The target is the DNA-binding TFAR19-related protein from Parvarchaeum.

Target sequence: MEYGTNDIESLEQKKQLQKMRQEVLTKFLTKEARERLGNIKYGHPELADEVENMLIQSALTGRLKTIIDDKKLKELLQAISQPKKEQKIKFEDK

Starting minibinder: SEYSRIPLSILKRMIAVMLKNEPLEATLEFVRRIARDVRENIREIRAQGELSKEDREYLEGLITRLEYLERQEKELEKKIRAQ

Structure prediction before any mutation:
Amino acid sequence: MEYGTNDIESLEQKKQLQKMRQEVLTKFLTKEARERLGNIKYGHPELADEVENMLIQSALTGRLKTIIDDKKLKELLQAISQPKKEQKIKFEDK
Amino acid sequence: SEYSRIPLSILKRMIAVMLKNEPLEATLEFVRRIARDVRENIREIRAQGELSKEDREYLEGLITRLEYLERQEKELEKKIRAQ
Repeated sequence: MEYGTNDIESLEQKKQLQKMRQEVLTKFLTKEARERLGNIKYGHPELADEVENMLIQSALTGRLKTIIDDKKLKELLQAISQPKKEQKIKFEDK
Repeated sequence: SEYSRIPLSILKRMIAVMLKNEPLEATLEFVRRIARDVRENIREIRAQGELSKEDREYLEGLITRLEYLERQEKELEKKIRAQ
């Protein structure tokens, strides 16, 4: 049976990592932005995952300086959805 | 600032999970990758010249994060040599 002790440990690790991902997203997105991202994940899961991964990486390496509100999230989603390669996601500066 | 302290707290917890569940070499590789990007971010900020008070506080937080990562790197290298 492939669903043995190794599979259980792998699932627990995945859960722990997912919990930490959610902690980052909760800290760096407003409630409204998190709700929008959740709705997008239902219909466009690859887009939502891409934004989540980018935000988490930016937070861990210190490139994320501000909380992302719903307006900024919409802008990020539009930038990523464009087929052009040079669209840069910008974080809010002073 | 909060944005410097919160990611460090989460980073410490991620490393603790990895130490429990991953080979030491994989954890060291993760620590090295994050430290490299933090060093680059610090380099970019220092290259800006004039820094506002907010940018100086942000830079100080990045330096604290890098010091933690470098300490973890050395401890991991020591543990791997002792295997």

Every structure and outcome here is a computed prediction, and none has been tested at the bench.

## Valine at binder position 14

Q: Should valine in place of Met14 be avoided?

A: Yes, predicted binding drops relative to the template, meaning the best design so far, here the starting one. Met14, on the binder's first helix, rests against the target's Met20 and Leu60. With valine, no reliable complex emerges. Valine is also hydrophobic, but it is probably too short to reach those partners. The template keeps its methionine.

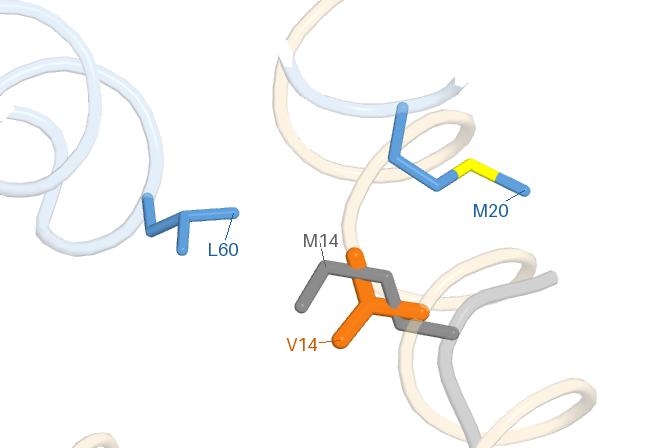
Valine (orange) in place of the binder's Met14 (gray), with the target's Met20 and Leu60 in blue. The close-ups each come from a single predicted structure, whose polar contacts are dashed; the description keeps to bonds found in a majority of the models.

## Aspartate at binder position 14

Q: Does aspartate in place of Met14 raise, lower or preserve predicted binding?

A: It lowers it, so Met14 stays. The binder no longer has a clear position on the target. Aspartate is short and charged, and burying it beside the target's Met20 and Leu60 would be costly. Together with the valine result, this suggests that the spot needs both length and hydrophobicity.

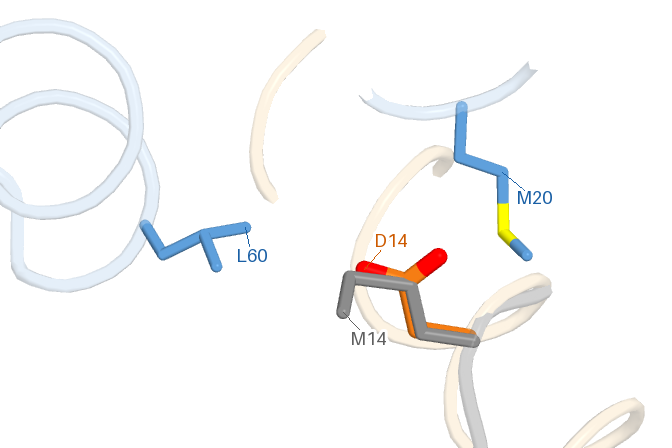
Aspartate in place of Met14, overlaid on the template's pose beside the target's Met20 and Leu60.

## Proline at binder position 6

Q: Is modelled binding worse or better with proline in place of Ile6?

A: Neither; it is about the same, and the template is unchanged. Ile6, early in the first helix, leans on the target's Lys27, whereas proline meets the target's Gly62. The binder's Tyr3 and Pro7 leave the target's Phe28, and Tyr3 also leaves its Ile67. Meanwhile binder Ile10 reaches target Lys27, and binder Asp37 adds a backbone hydrogen bond to target Arg63. The gains and losses may simply cancel.

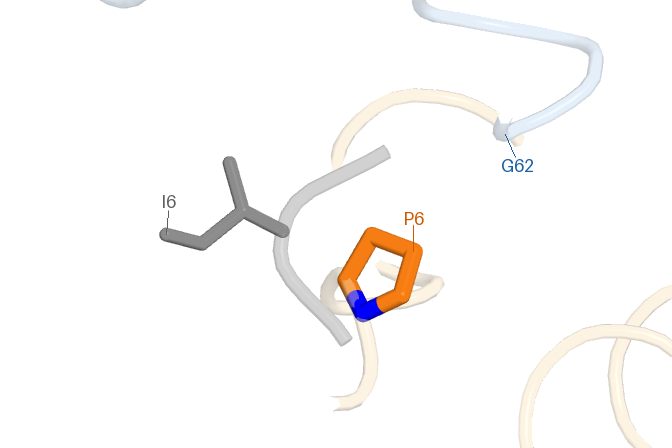
Proline in place of Ile6 near the target's Gly62, with the template overlaid on the variant's pose.

## Glutamine at binder position 38

Q: Is the variant with glutamine in place of Val38 likely to gain or lose affinity?

A: It is predicted to lose affinity and is set aside. Val38, on the second helix, sits against the target's Thr61, and with glutamine the docking becomes uncertain. A longer, polar side chain may fit poorly where a compact hydrophobic one meets the threonine.

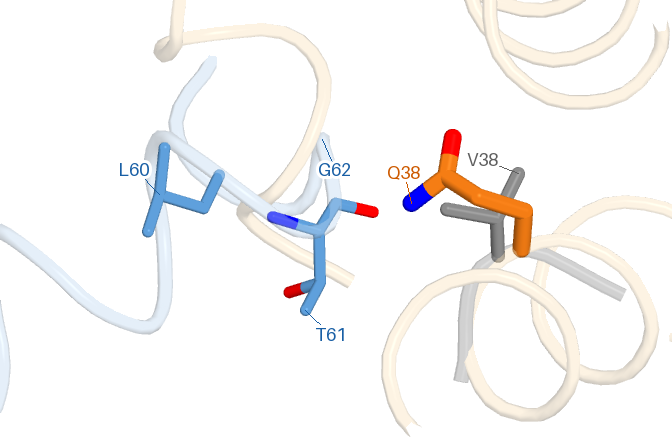
Glutamine in place of Val38, overlaid on the template's pose with the target's Leu60, Thr61 and Gly62.

## Aspartate at binder position 22

Q: Should aspartate in place of Glu22 be avoided?

A: Yes, binding is expected to weaken, and Glu22 remains. From a binder loop, the glutamate forms a hydrogen bond with the target's Gln13. The aspartate variant gives no dependable structure of the complex. The charge is the same, so the likely issue is reach, since aspartate is one carbon shorter.

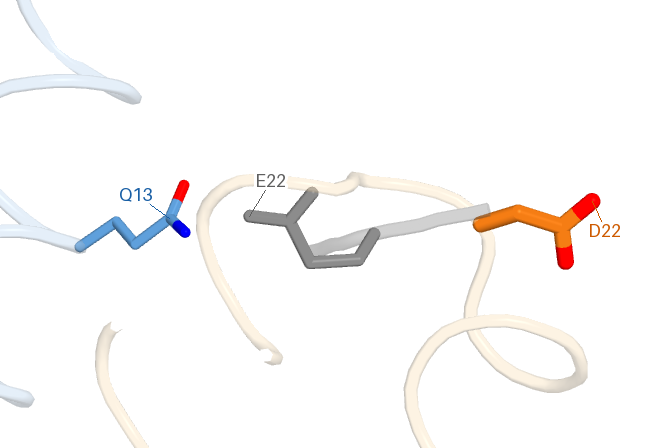
Aspartate in place of Glu22, overlaid on the template's pose next to the target's Gln13.

## Glutamine at binder position 65

Q: Does glutamine in place of Arg65 raise, lower or preserve computed binding?

A: It lowers it, and the template keeps Arg65. This arginine extends from the third helix to hydrogen bond with the backbone of the target's Ala59 and Leu60. Without it, the binder's placement is in doubt. Glutamine can donate hydrogen bonds too, but it may lack the length and positive charge that suit arginine to backbone carbonyls.

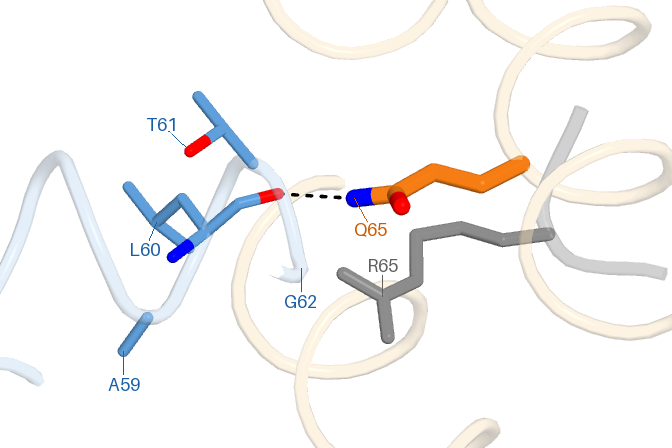
Glutamine in place of Arg65, with the target's Ala59, Leu60, Thr61 and Gly62.

## Glutamine at binder position 3

Q: Is predicted binding worse or better with glutamine in place of Tyr3?

A: Neither; it holds about level, and the change is not adopted. Tyr3, in the binder's opening loop, lies against the target's Phe28 and Ile67, while glutamine only grazes the target's Phe28 and Lys65. Giving up the ring costs little, which suggests that this patch contributes little.

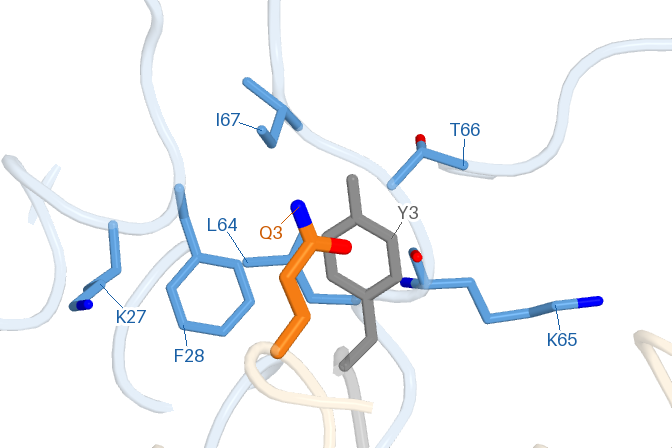
Glutamine in place of Tyr3, with target residues including Phe28, Lys65 and Ile67.

## Threonine at binder position 44

Q: Is affinity likely to rise or fall with threonine in place of Glu44?

A: It is predicted to fall, so Glu44 stays. This second-helix glutamate makes a salt bridge with the target's Arg63, and the threonine variant finds no convincing fit. Short and neutral, threonine cannot replace the charge pairing, which plausibly accounts for the loss.

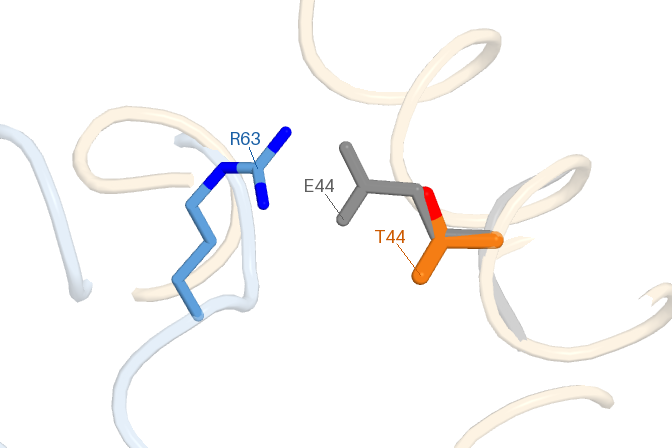
Threonine in place of Glu44, overlaid on the template's pose beside the target's Arg63.

## Glycine at binder position 38

Q: Should glycine in place of Val38 be avoided?

A: Yes, modelled binding drops, and the template stands. Glycine removes the side chain that touches the target's Thr61, and the arrangement of the two proteins becomes unclear. It also tends to destabilize helices, so either lost packing or a looser second helix could be responsible.

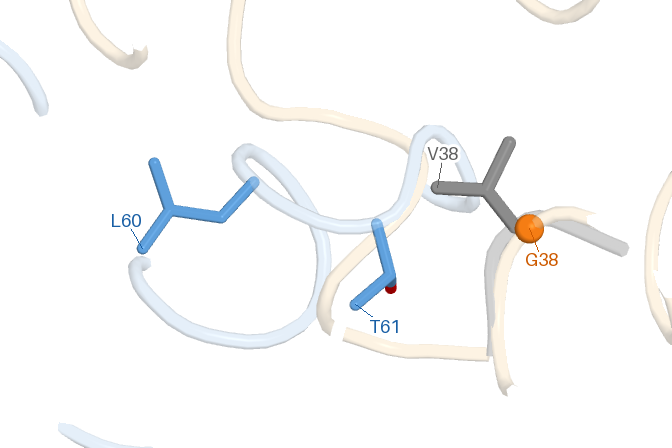
Glycine in place of Val38, overlaid on the template's pose with the target's Leu60 and Thr61.

## Threonine at binder position 37

Q: Does threonine in place of Asp37 raise, lower or preserve predicted binding?

A: It lowers it, and Asp37 is retained. On the second helix, the aspartate nestles against the target's Thr61, hydrogen bonds to it and forms a salt bridge with the target's Arg63. The variant cannot be placed with any certainty. Threonine's hydroxyl could still form a hydrogen bond, so the missing negative charge is a likely cause.

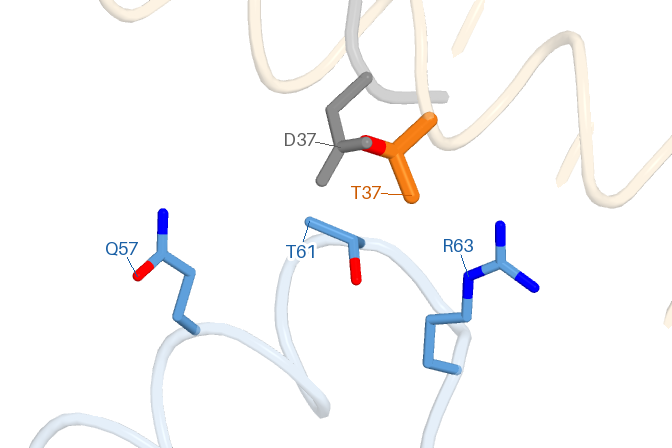
Threonine in place of Asp37, with the target's Gln57, Thr61 and Arg63.

## Glutamine at binder position 10

Q: Is computed binding worse or better with glutamine in place of Ile10?

A: Worse, so the change is discarded. Ile10 makes a hydrophobic contact between the binder's first helix and the target's Val24. With glutamine there is no trustworthy interface to inspect. Its amide would probably give up hydrogen bonds to water and get none back from a valine side chain.

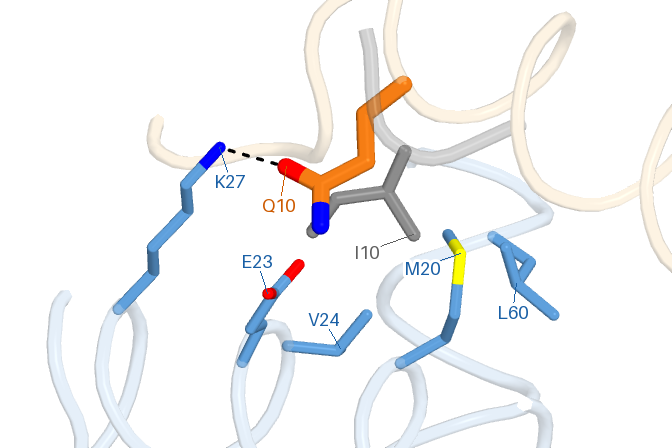
Glutamine in place of Ile10, with the target's Met20, Glu23, Val24, Lys27 and Leu60.

## Arginine at binder position 62

Q: Is the variant with arginine in place of Leu62 likely to gain or lose affinity?

A: It is expected to lose affinity, and Leu62 stays. This third-helix leucine covers the target's Gly62, and replacing it leaves the binding mode unresolved. Because glycine has no side chain, the binder approaches the target's backbone here, perhaps too closely to accommodate a long, charged arginine.

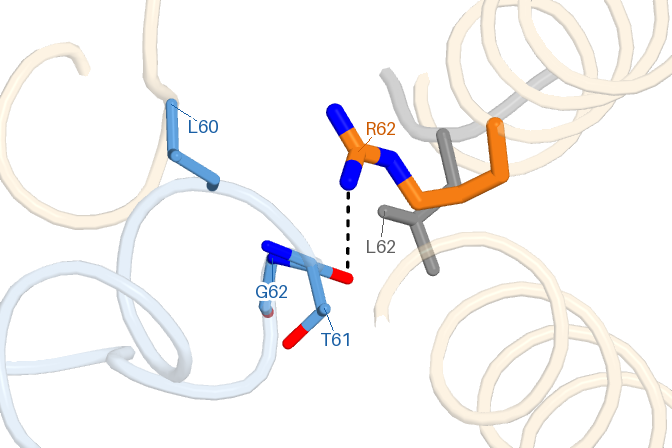
Arginine in place of the binder's Leu62, with the target's Leu60, Thr61 and Gly62.

## Threonine at binder position 38

Q: Should threonine in place of Val38 be avoided?

A: Yes, predicted binding falls, and Val38 again remains. Threonine has nearly the shape of valine, with a hydroxyl replacing a methyl, yet the well-defined fit against the target's Thr61 gives way to an uncertain one. Taken with glutamine and glycine, this points to a need for a compact, nonpolar side chain.

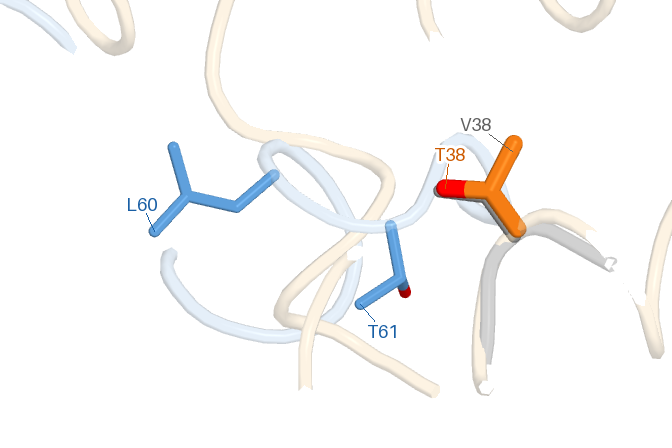
Threonine in place of Val38, overlaid on the template's pose with the target's Leu60 and Thr61.

## Lysine at binder position 41

Q: Does lysine in place of Asn41 raise, lower or preserve modelled binding?

A: It lowers it, leaving the template as it is. Asn41, on the second helix, hydrogen bonds to the backbone of the target's Thr61 and Gly62 and lies alongside its Arg63. The lysine variant has no settled orientation. Lysine probably cannot reproduce the amide's geometry, and its positive charge may repel that arginine.

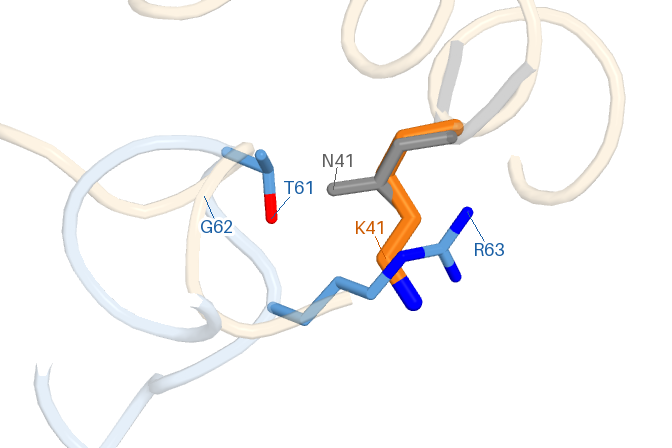
Lysine in place of Asn41, overlaid on the template's pose with the target's Thr61, Gly62 and Arg63.

## Leucine at binder position 34

Q: Is predicted binding worse or better with leucine in place of Ile34?

A: Better, and this variant becomes the template. Ile34, on the second helix, touches only the target's Thr61, while leucine also reaches its Gln57 and Leu60. Leucine branches farther from the backbone, which may suit both this surface and the helix.

Elsewhere, the binder's Ile10, Met14 and Glu22 gain contact with the target's Lys27, Arg21 and Leu17, respectively. The binder's Tyr3 and Pro7 come away from the target's Phe28, and Tyr3 from its Ile67, another sign that this patch is dispensable.

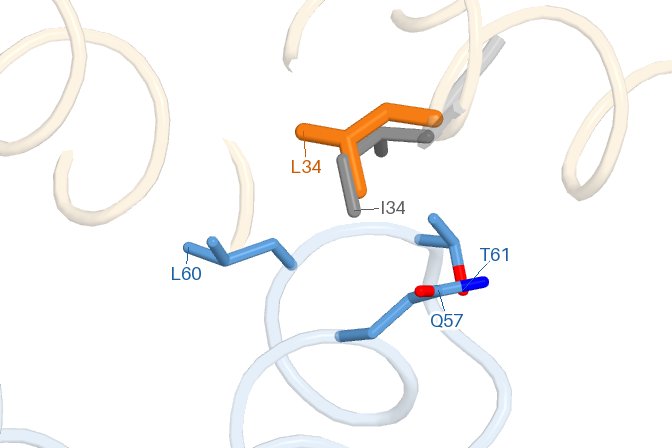
Leucine in place of Ile34 with the target's Gln57, Leu60 and Thr61, the earlier binder overlaid on the variant's pose.

## Glutamate at binder position 6

Q: Is the variant with glutamate in place of Ile6 likely to gain or lose affinity?

A: It is predicted to gain affinity, so Glu6 joins Leu34 in the template. In the Leu34 design, Ile6 has no consistent contact with the target, and glutamate makes none either, so the contacts do not explain the gain. Possibly a charged residue suits an exposed position better, or feels a distant attraction to the target's Lys27.

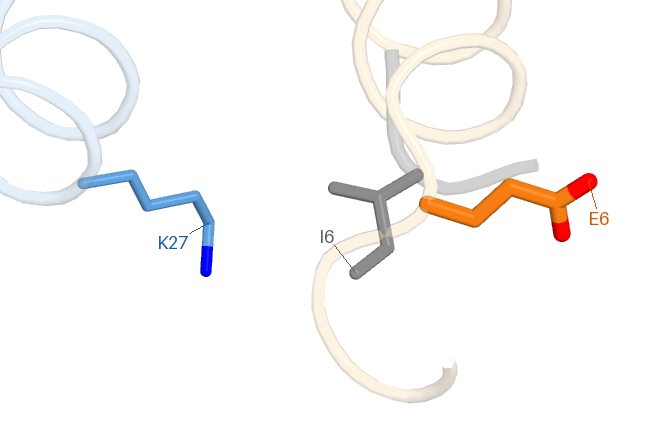
Glutamate in place of Ile6, with the target's Lys27.

## Phenylalanine at binder position 11

Q: Should phenylalanine in place of Leu11 be avoided?

A: Yes, predicted binding drops sharply, and Leu11 is kept. In the template, this first-helix leucine presses against the target's Leu60. With phenylalanine, no credible complex appears. Both residues are hydrophobic, so shape is the likely problem: a broad, rigid ring may crowd the interface or the binder's own helices.

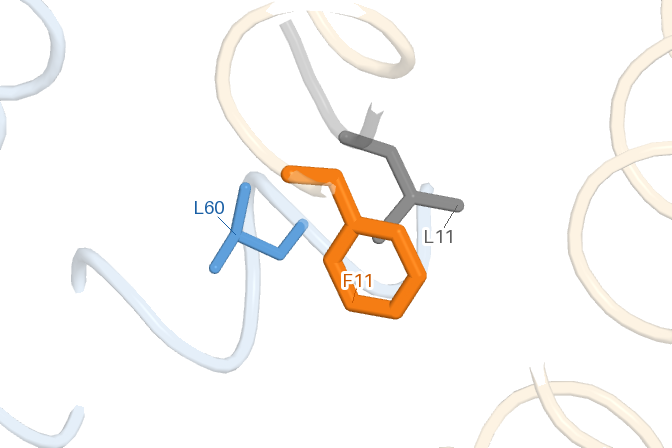
Phenylalanine in place of Leu11, with the target's Leu60.

## Leucine at binder position 18

Q: Does leucine in place of Met18 raise, lower or preserve computed binding?

A: It lowers it, so Met18 stays. On the first helix, the methionine just brushes the target's Leu17, while leucine makes fuller contact. Binder Tyr3 also returns to target Phe28, binder Glu6 forms a salt bridge with target Lys27, and binder Asn21 hydrogen bonds to target Gln16. These additions leave the loss unexplained, a reminder that a busier interface need not be a better one.

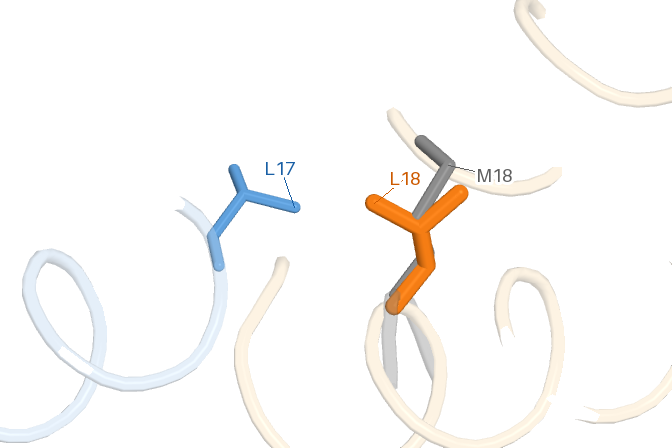
Leucine in place of Met18, with the target's Leu17.

## Leucine at binder position 10

Q: Is modelled binding worse or better with leucine in place of Ile10?

A: Better, and the change is carried forward. In the template, Ile10 rests on the target's Lys27. Leucine keeps that contact and extends to the target's Met20, Val24 and Leu60, bridging two of its helices. Given the earlier loss with glutamine, this position seems to need a hydrophobic side chain, and leucine's shape appears to fill the space best.

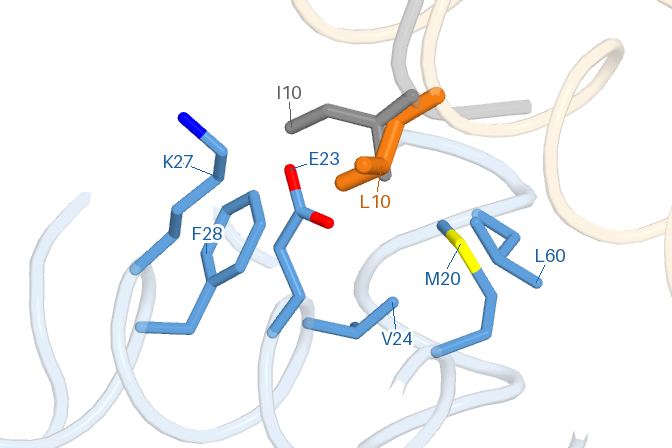
Leucine in place of Ile10, with target residues including Met20, Val24, Lys27 and Leu60.

## The resulting design

The best design has glutamate in place of Ile6, leucine in place of Ile10 and leucine in place of Ile34. It is predicted to bind far better than the starting design, and its interface is modelled with confidence.

Final sequence: SEYSREPLSLLKRMIAVMLKNEPLEATLEFVRRLARDVRENIREIRAQGELSKEDREYLEGLITRLEYLERQEKELEKKIRAQ

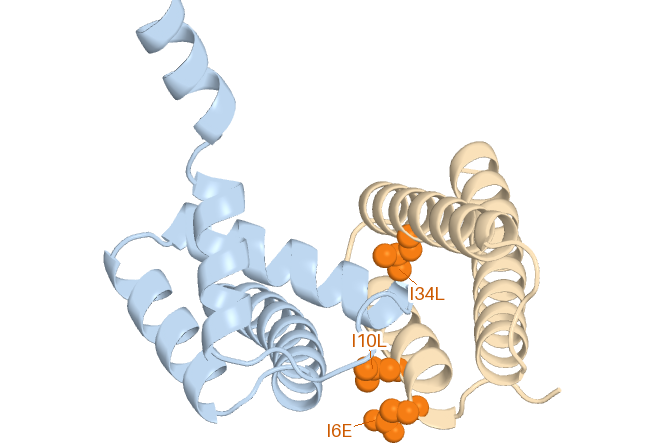
The whole final complex, with the target in pale blue, the binder in pale orange and the binder's Glu6, Leu10 and Leu34 as orange spheres.

## What this target wants

The predictions favor a close-fitting hydrophobic cluster around the target's Leu60 and Met20. The binder's Leu10, Leu11, Met14, Phe30 and Leu34 all meet Leu60, and Leu10 and Met14 also reach Met20. Shape seems to matter here: leucine is preferred to isoleucine at binder positions 10 and 34, and methionine to the shorter valine at 14.

They also favor a precise fit to the target's Thr61, Gly62 and Arg63. On the binder, that means acidic residues at 37 and 44 to pair with the arginine, asparagine at 41 beside it, and nonpolar valine at 38 against the threonine. Arginine at binder position 65 reaches the neighboring target backbone. Binder Met18, Glu22 and Leu62 each fare better than the one alternative tried.

The predictions argue against polar or charged residues at binder positions 10, 14, 38 and 62, glycine at 38, lysine at 41, removal of the charges at 37, 44 and 65, and especially phenylalanine at 11. The binder's N-terminal end is more forgiving: its contacts with the target's Phe28 and Ile67 appear optional, and position 6 favors glutamate over isoleucine even without a lasting partner on the target.